Researcher: Which surface does this nanobody cover on its target, a PadR family transcriptional regulator from Arthrobacter?

Target sequence: MAHPSEEEEWIRARIASWVETYKKSMLTPVILRVVAEHQPVTVAGIAAGVASGTGWKITERSLYRTLKRLQDAGLLHGEEVEVPRTGARRKDISLTGAGEQFLAGIRANLVE

Starting nanobody: EVQLVESGGGLVQAGGSLRLSCVASGITISNKWMAWYRQPPGNERDWVATIDGSSLYYADSVKGRFTVSRDNAKNTLYLQMNSLEPEDTATYYCWDLKDDIWGQGTLVTVSS

This is the structural model for those sequences.
Amino acid sequence: MAHPSEEEEWIRARIASWVETYKKSMLTPVILRVVAEHQPVTVAGIAAGVASGTGWKITERSLYRTLKRLQDAGLLHGEEVEVPRTGARRKDISLTGAGEQFLAGIRANLVE
Amino acid sequence: EVQLVESGGGLVQAGGSLRLSCVASGITISNKWMAWYRQPPGNERDWVATIDGSSLYYADSVKGRFTVSRDNAKNTLYLQMNSLEPEDTATYYCWDLKDDIWGQGTLVTVSS
Repeated sequence: MAHPSEEEEWIRARIASWVETYKKSMLTPVILRVVAEHQPVTVAGIAAGVASGTGWKITERSLYRTLKRLQDAGLLHGEEVEVPRTGARRKDISLTGAGEQFLAGIRANLVE
Repeated sequence: EVQLVESGGGLVQAGGSLRLSCVASGITISNKWMAWYRQPPGNERDWVATIDGSSLYYADSVKGRFTVSRDNAKNTLYLQMNSLEPEDTATYYCWDLKDDIWGQGTLVTVSS
């Protein structure tokens, strides 16, 4: 089993690397879809939506960094609101017009 | 006023089953985007399962063992937990993602 096992480990490593690249590139359209479906939505809600739709675990730090990038690019809009029940502050995320166009463009070019 | 109240937790041996309930008041949960999360002792909250309308999603660690369901007449969300393992020990919370409302949690302890 040494040779087949070593070949299987090499292939598994190549697959894992490819999948990681795929997850990184697809994270944006996944996030935009969750926002489109549930906006206005909190960061915690987006994390839950990504988990539900993909099974991917994303750290809150990584998600926050990505959301900030998308907001800076003009694809998302964040608004701080007061929760009527508790008076606490939360940040609600929604798509901009550019964000809607961007998501539609990516979807039009997806394969498989 | 608006509340989610979890119940059904307790001490159970490995291999056992429990059914958690989350009773909502002040809001109607039919078709709502709801989730179960759990917080193991000394750890952060982890996603367990999501119900979004009629769509059901599960974390890999609980697939095939846990089932989420909703009884609209009783305004109650359920989590059926089978084949429990010590690693399932946690405080379990239900969450209304859209309104950002959490329950108080119910403790599940799985002994080996």

Modeller: It covers a helical stretch rich in alanine and glycine, plus the neighbouring loops. The binder's Trp33 in CDR1 rests on the target's His38, Val41 and Gly45, and framework Trp47 on Ala51 and Ser52. In CDR2, Thr50 and Tyr57 meet Ser52, while Asp52 hydrogen-bonds to His38. In CDR3, Trp95 and Leu97 lie against the helix, and Lys98 hydrogen-bonds to the target backbone from His38 to Pro40.

Numbering is sequential along each chain, with no antibody scheme. All structures and binding outcomes here are predictions, with no affinity measurements behind them.

Researcher: What does W95T do in the first round?

Modeller: Predicted affinity is higher. Trp95 packs against the target's Ala44 and Ala48, whereas the small threonine makes no lasting contact. The binder's Thr50 also stops packing on the target's Ser52, but its Asp52 is no longer close to the target's Glu37. Relief of that like-charge repulsion may outweigh the lost packing. Thr95 is carried forward.

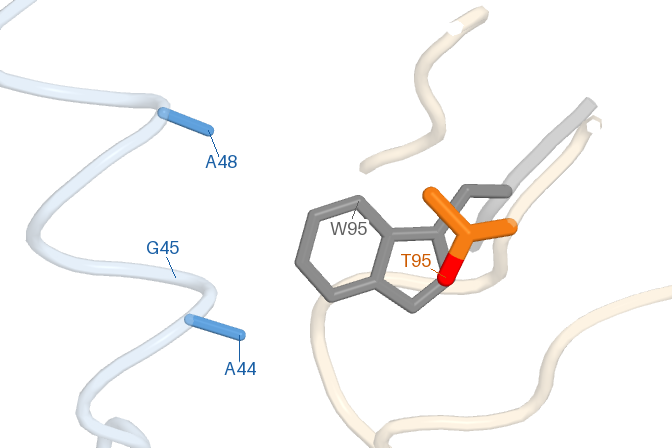
W95T by the target's Ala44, Gly45 and Ala48, with the old side chain gray, the new one orange and target residues blue. The close-ups each come from a single predicted structure, whose polar contacts are dashed; the text counts only contacts that most of the models share.

Researcher: What happens when Y57L+L97V is added?

Modeller: Computed binding goes down sharply. Tyr57 lies on the target's Ser52 and Leu97 on Gly45 and Ala48, but the variant has no reliable pose. Both replacements are smaller and might fall short of their partners, though their effects cannot be separated.

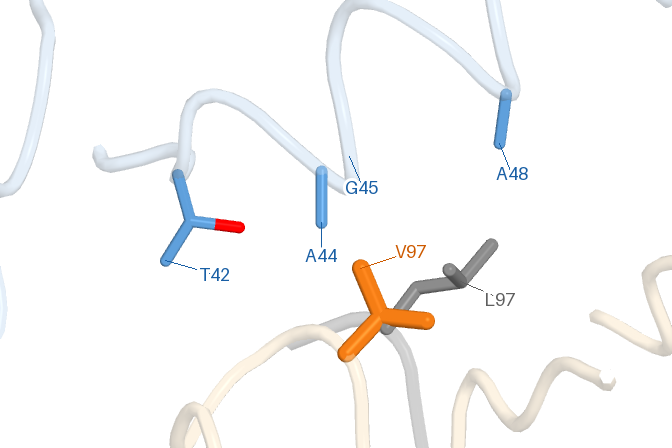
L97V with the target's Thr42, Ala44, Gly45 and Ala48.

Researcher: And L97I alone?

Modeller: Predicted affinity is lower than for the best design so far. Isoleucine covers the target's Gly45 and Ala48 just as leucine does, so the contacts don't explain the drop. Leu97 stays.

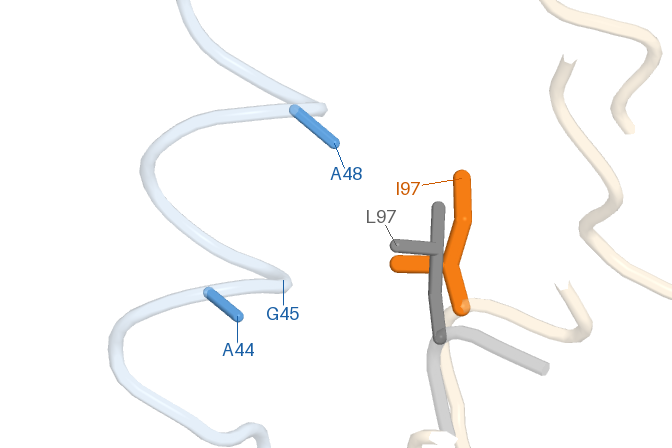
L97I beside the target's Ala44, Gly45 and Ala48.

Researcher: How does Y57Q fare in CDR2?

Modeller: Computed binding goes down. Glutamine takes over the tyrosine's packing against the target's Ser52, but the binder's Thr50 loses its hydrogen bond to that serine. That neighbouring loss is a plausible cost, and Tyr57 remains.

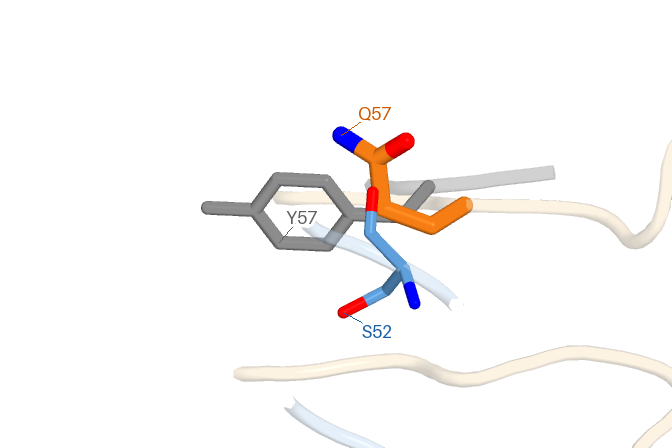
Y57Q next to the target's Ser52.

Researcher: What about N31G+Y57Q+L97I?

Modeller: This gives much lower predicted affinity. Asn31 in CDR1 has no regular target contact to lose, while the other mutations alter the side chains on Ser52 and on Gly45 and Ala48. The variant cannot be placed with confidence, so its new contacts are unknown.

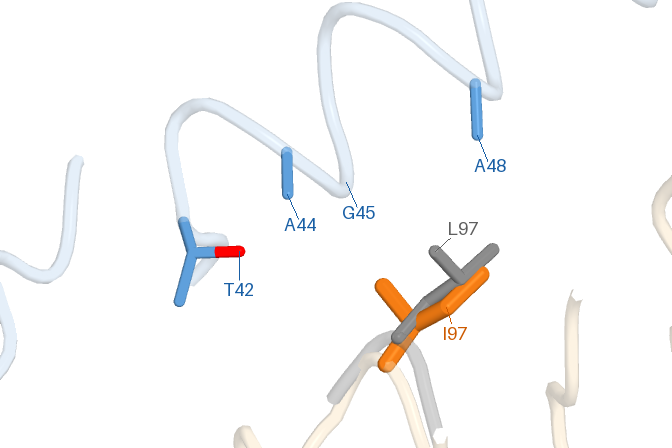
L97I near the target's Thr42, Ala44, Gly45 and Ala48.

Researcher: Where does S54D+Y57Q+T95Y lead?

Modeller: Computed binding goes far down, and no dependable pose emerges. Of the replaced binder residues, only Tyr57 steadily touches the target, at Ser52. An added negative charge in CDR2 and a larger ring in CDR3 arrive with the glutamine, so the blame cannot be assigned.

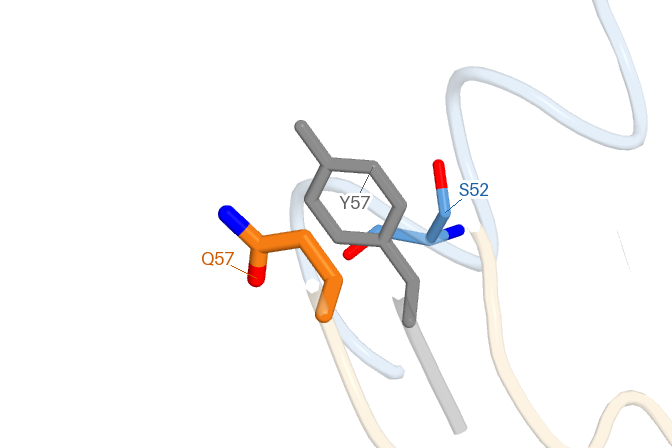
Y57Q and the target's Ser52.

Researcher: What is the effect of L97E?

Modeller: Predicted affinity is far lower, with the binding geometry left uncertain. Leu97 covers the target's Gly45 and Ala48, whose side chains offer nothing to balance a charge. Putting glutamate there probably means stripping water from a carboxylate with little in return.

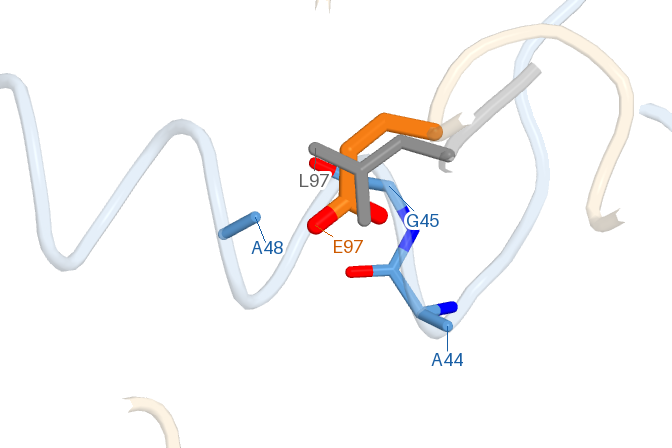
L97E alongside the target's Ala44, Gly45 and Ala48.

Researcher: How about S55K+Y57Q+L97I?

Modeller: Computed binding goes down steeply. Ser55 in CDR2 makes no steady contact, whereas Tyr57 and Leu97 both pack on the target. Without a trustworthy pose for the variant, there is no telling what the lysine does.

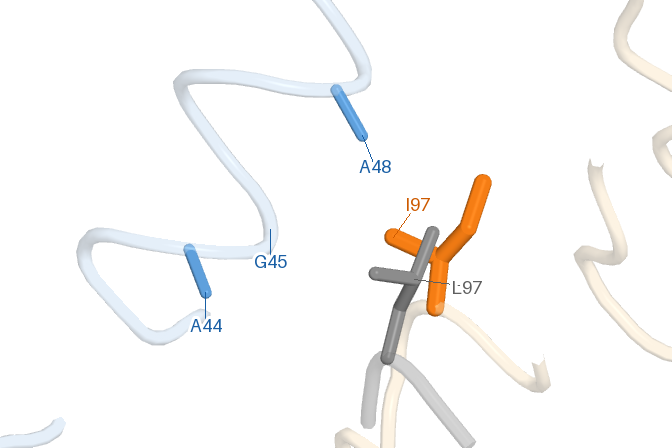
L97I shown with the target's Ala44, Gly45 and Ala48.

Researcher: And Y57Q+L97I, keeping Ser55?

Modeller: Predicted affinity is again much lower, and the pose is unresolved. Changing the residues on the target's Ser52 and on Gly45 and Ala48 together is therefore enough for a large loss, without N31G or S55K. Their separate costs may compound. The best design so far still carries only W95T.

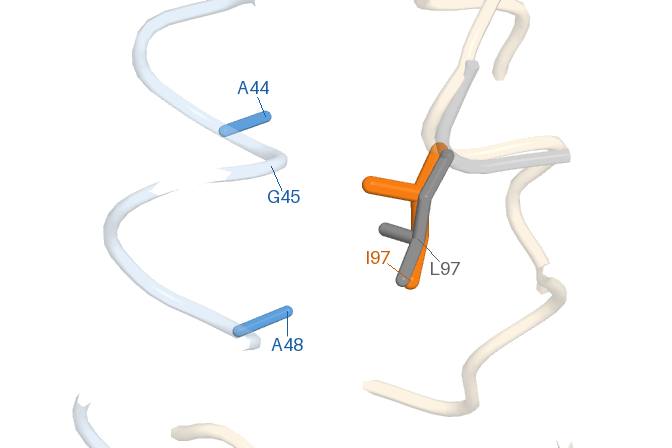
L97I at the target's Ala44, Gly45 and Ala48.

Researcher: What comes of T28D+T95Y+L97I?

Modeller: Computed binding goes up. Position 28 in CDR1 has no steady contact before or after. Tyr95 grazes the target's Ala44 and Ala48, and Ile97 keeps the leucine's contacts with Gly45 and Ala48.

The pose also shifts. The binder's Trp33 gains packing on Gly49, Trp47 reaches Gly55, and framework Asp46 forms a salt bridge with the target's Lys57. This broader interface probably explains the gain, but no single mutation can take the credit. All three are kept.

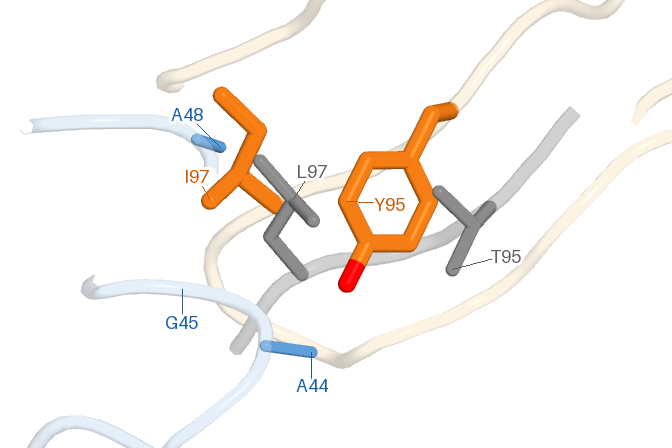
L97I and T95Y with the target's Ala44, Gly45 and Ala48.

Researcher: From that design, what does T50K+Y57F+D100Q do?

Modeller: It leaves predicted affinity far lower, with no convincing pose. Thr50 hydrogen-bonds to and packs on the target's Ser52, Tyr57 lies on that serine too, and Asp100 in CDR3 only brushes Ala44. A long, charged lysine may not fit the threonine's place, but the other mutations could contribute.

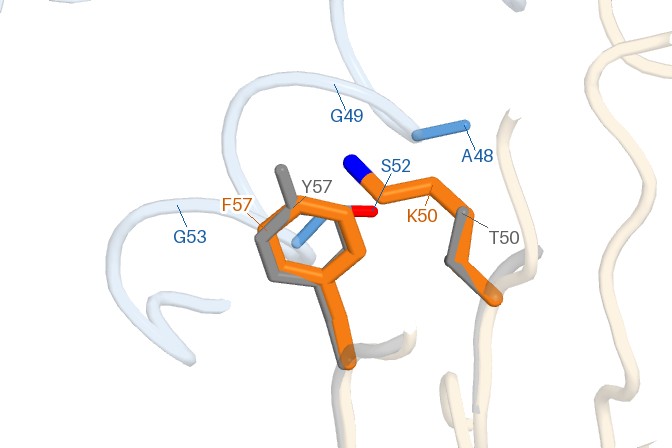
T50K and Y57F, overlaid on the earlier design's pose, with the target's Ala48, Gly49, Ser52 and Gly53.

Researcher: How does Y57Q behave in this background?

Modeller: Computed binding goes down. Glutamine still packs on the target's Ser52, but the hydrogen bond from the binder's Thr50 disappears, as it did earlier, and Trp47 leaves Gly55. The cost again seems to fall on neighbouring contacts, and the mutation is set aside.

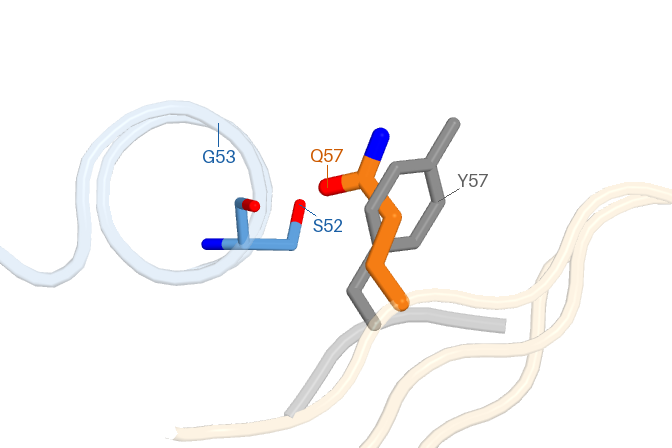
Y57Q by the target's Ser52 and Gly53.

Researcher: And S55K+Y57Q?

Modeller: Predicted affinity is higher than for the best design so far, so both mutations are carried forward. Gln57 packs on the target's Ser52 as tyrosine did, and this time the binder's Thr50 hydrogen bond and Trp47 contact with Gly55 survive.

Comparison with the previous round shows that S55K makes the difference when Gln57 is present. Yet neither serine nor lysine at 55 steadily touches the target, so the effect is presumably indirect. The same pair accompanied a large predicted loss in the earlier background with Thr95.

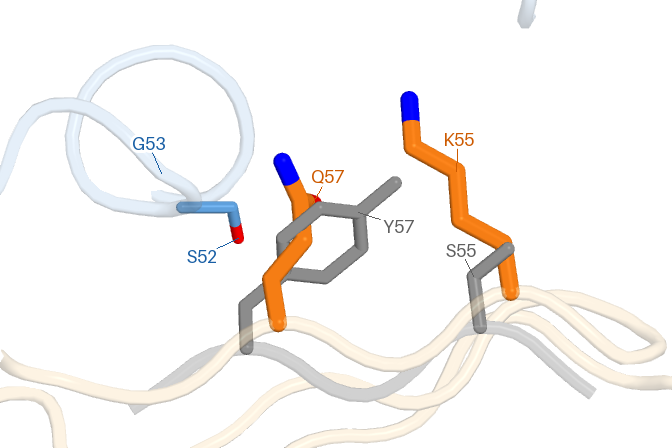
Y57Q and S55K with the target's Ser52 and Gly53.

Researcher: What follows from D52A+Y95N?

Modeller: Computed binding goes down heavily, and the complex has no well-defined arrangement. Alanine cannot supply the side-chain hydrogen bond that the binder's Asp52 makes to His38. Asparagine meanwhile replaces the ring that skims the target's Ala44 and Ala48. Either change could matter.

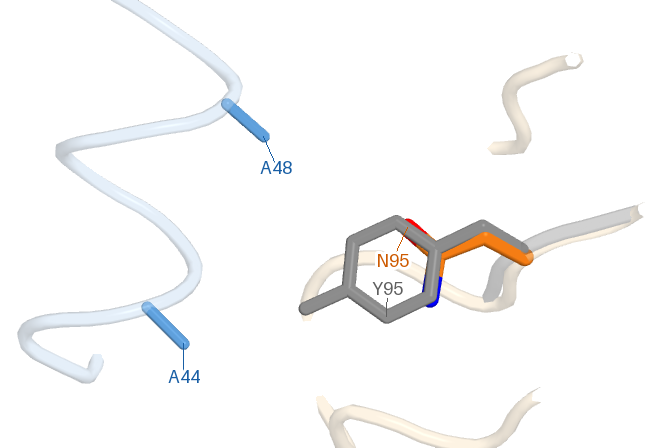
Y95N, overlaid on the earlier design's pose, with the target's Ala44 and Ala48.

Researcher: What does Y95I do by itself?

Modeller: Predicted affinity is much lower, with no credible pose. Tyr95 has only a light touch on the target's Ala44 and Ala48, so direct contact hardly explains a loss this large. Its shape may help support the shifted pose.

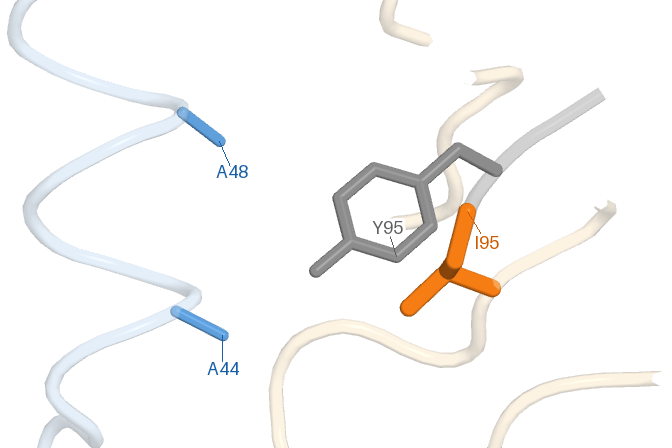
Y95I near the target's Ala44 and Ala48.

Researcher: And Y95I+K98H+D100A?

Modeller: Computed binding goes far down here too, and the pose is uncertain. Besides the slight contacts of Tyr95 and Asp100, this alters Lys98, which hydrogen-bonds to the target backbone at His38 and Pro40. Histidine is shorter and mostly uncharged, but Y95I alone already causes a large drop, so the histidine's effect is unclear.

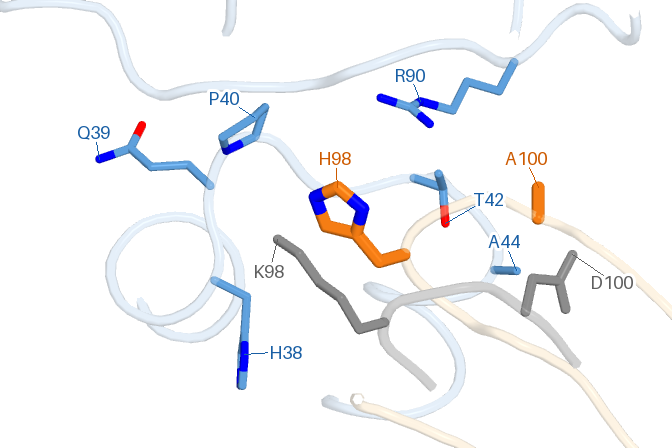
K98H and D100A with the target's His38, Gln39, Pro40, Thr42, Ala44 and Arg90.

Researcher: What about Y95W, which restores the starting residue?

Modeller: Predicted affinity is far lower. Tryptophan packs more fully on the target's Ala44 and Ala48, but the binder loses contacts elsewhere: Trp47 with Gly55, Ile97 with Gly45, and the Thr50 hydrogen bond to Ser52. Its Asp52 also returns close to the target's Glu37, as in the starting design. The larger ring seems to gain local packing at the expense of the overall fit.

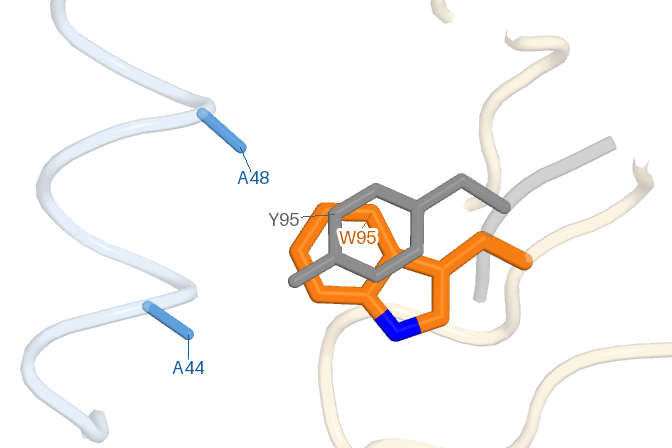
Y95W beside the target's Ala44 and Ala48.

Researcher: How does D52N+Q57F turn out?

Modeller: Computed binding goes down by a wide margin. The binder's Asp52 hydrogen-bonds to His38, and Gln57 rests on the target's Ser52. Asparagine removes the charge and phenylalanine the polar amide, but the variant yields no reliable pose, and neither mutation is isolated.

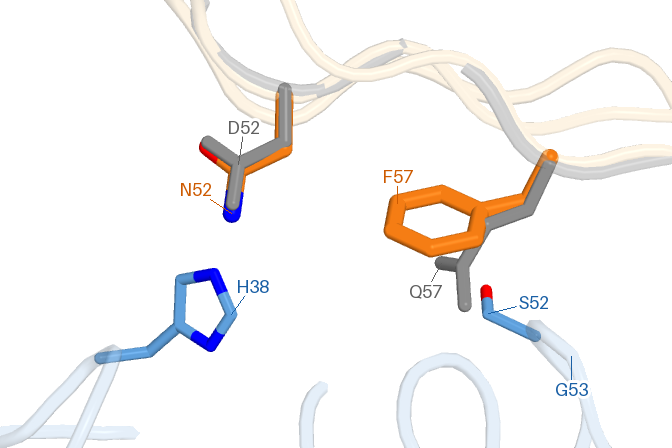
Q57F and D52N, overlaid on the earlier design's pose, with the target's His38, Ser52 and Gly53.

Researcher: What happens with K98S?

Modeller: The result is much lower predicted affinity. Lysine's long side chain can donate hydrogen bonds to the target backbone at His38 and Pro40, while serine makes no lasting contact. The binder's Asp100 gains packing on Thr42, but Trp47 loses Gly55 and Thr50 its hydrogen bond to Ser52. Lys98 thus appears to anchor the wider interface, and it stays.

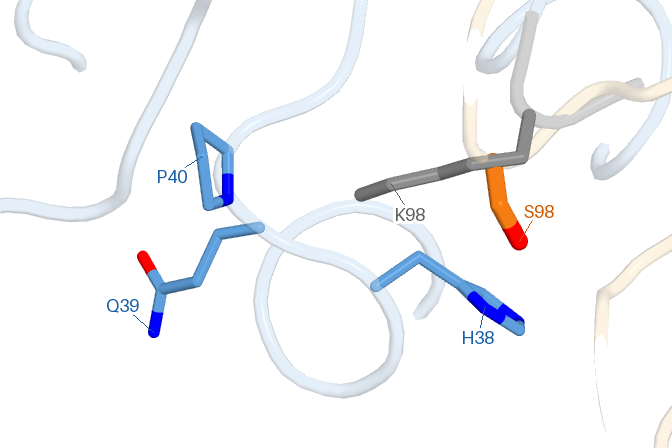
K98S with the target's His38, Gln39 and Pro40.

Researcher: Which design is best overall?

Modeller: The one carrying T28D+S55K+Y57Q+W95Y+L97I relative to the start. Its predicted affinity is far higher than the starting nanobody's, though the modelled interface is only moderately certain.

Final sequence: EVQLVESGGGLVQAGGSLRLSCVASGIDISNKWMAWYRQPPGNERDWVATIDGSKLQYADSVKGRFTVSRDNAKNTLYLQMNSLEPEDTATYYCYDIKDDIWGQGTLVTVSS

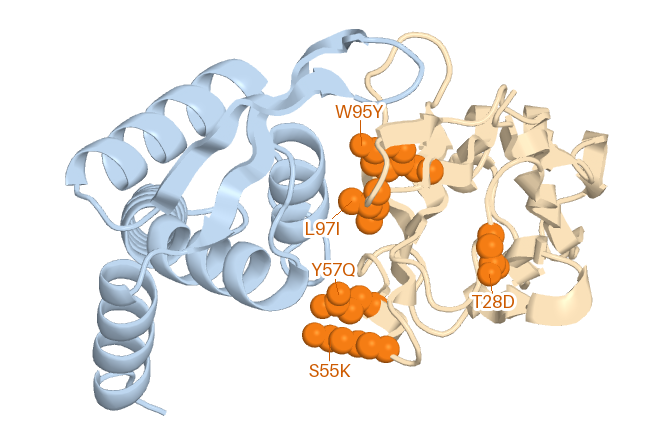
The final complex, with the target pale blue, the binder pale orange and side chains that differ from the start as orange spheres.

Researcher: So what does this target want from a binder?

Modeller: The predictions favor nonpolar cover for its small helix residues, flanked by polar anchors. The binder's Trp33 spans Val34, His38, Val41, Gly45 and Gly49, and Trp47 covers Ala51, Ser52, Gly53 and Gly55, though neither tryptophan is varied here. Position 97 suits a branched hydrophobic side chain over Gly45 and Ala48, with leucine or isoleucine depending on the background.

Among the binder's anchors, the long Lys98, reaching the backbone of His38 and Pro40, has the clearest support. Thr50 hydrogen-bonds to Ser52, Asp52 to His38, and Asp46 pairs with the target's Lys57. In the final setting, the predictions favor tyrosine at 95, and glutamine at 57 when lysine occupies 55.

They disfavor glutamate at 97, serine at 98, tryptophan or isoleucine at 95, and poses that bring the binder's Asp52 near the target's Glu37. Extra packing at one position is not expected to help if it costs the contacts around it.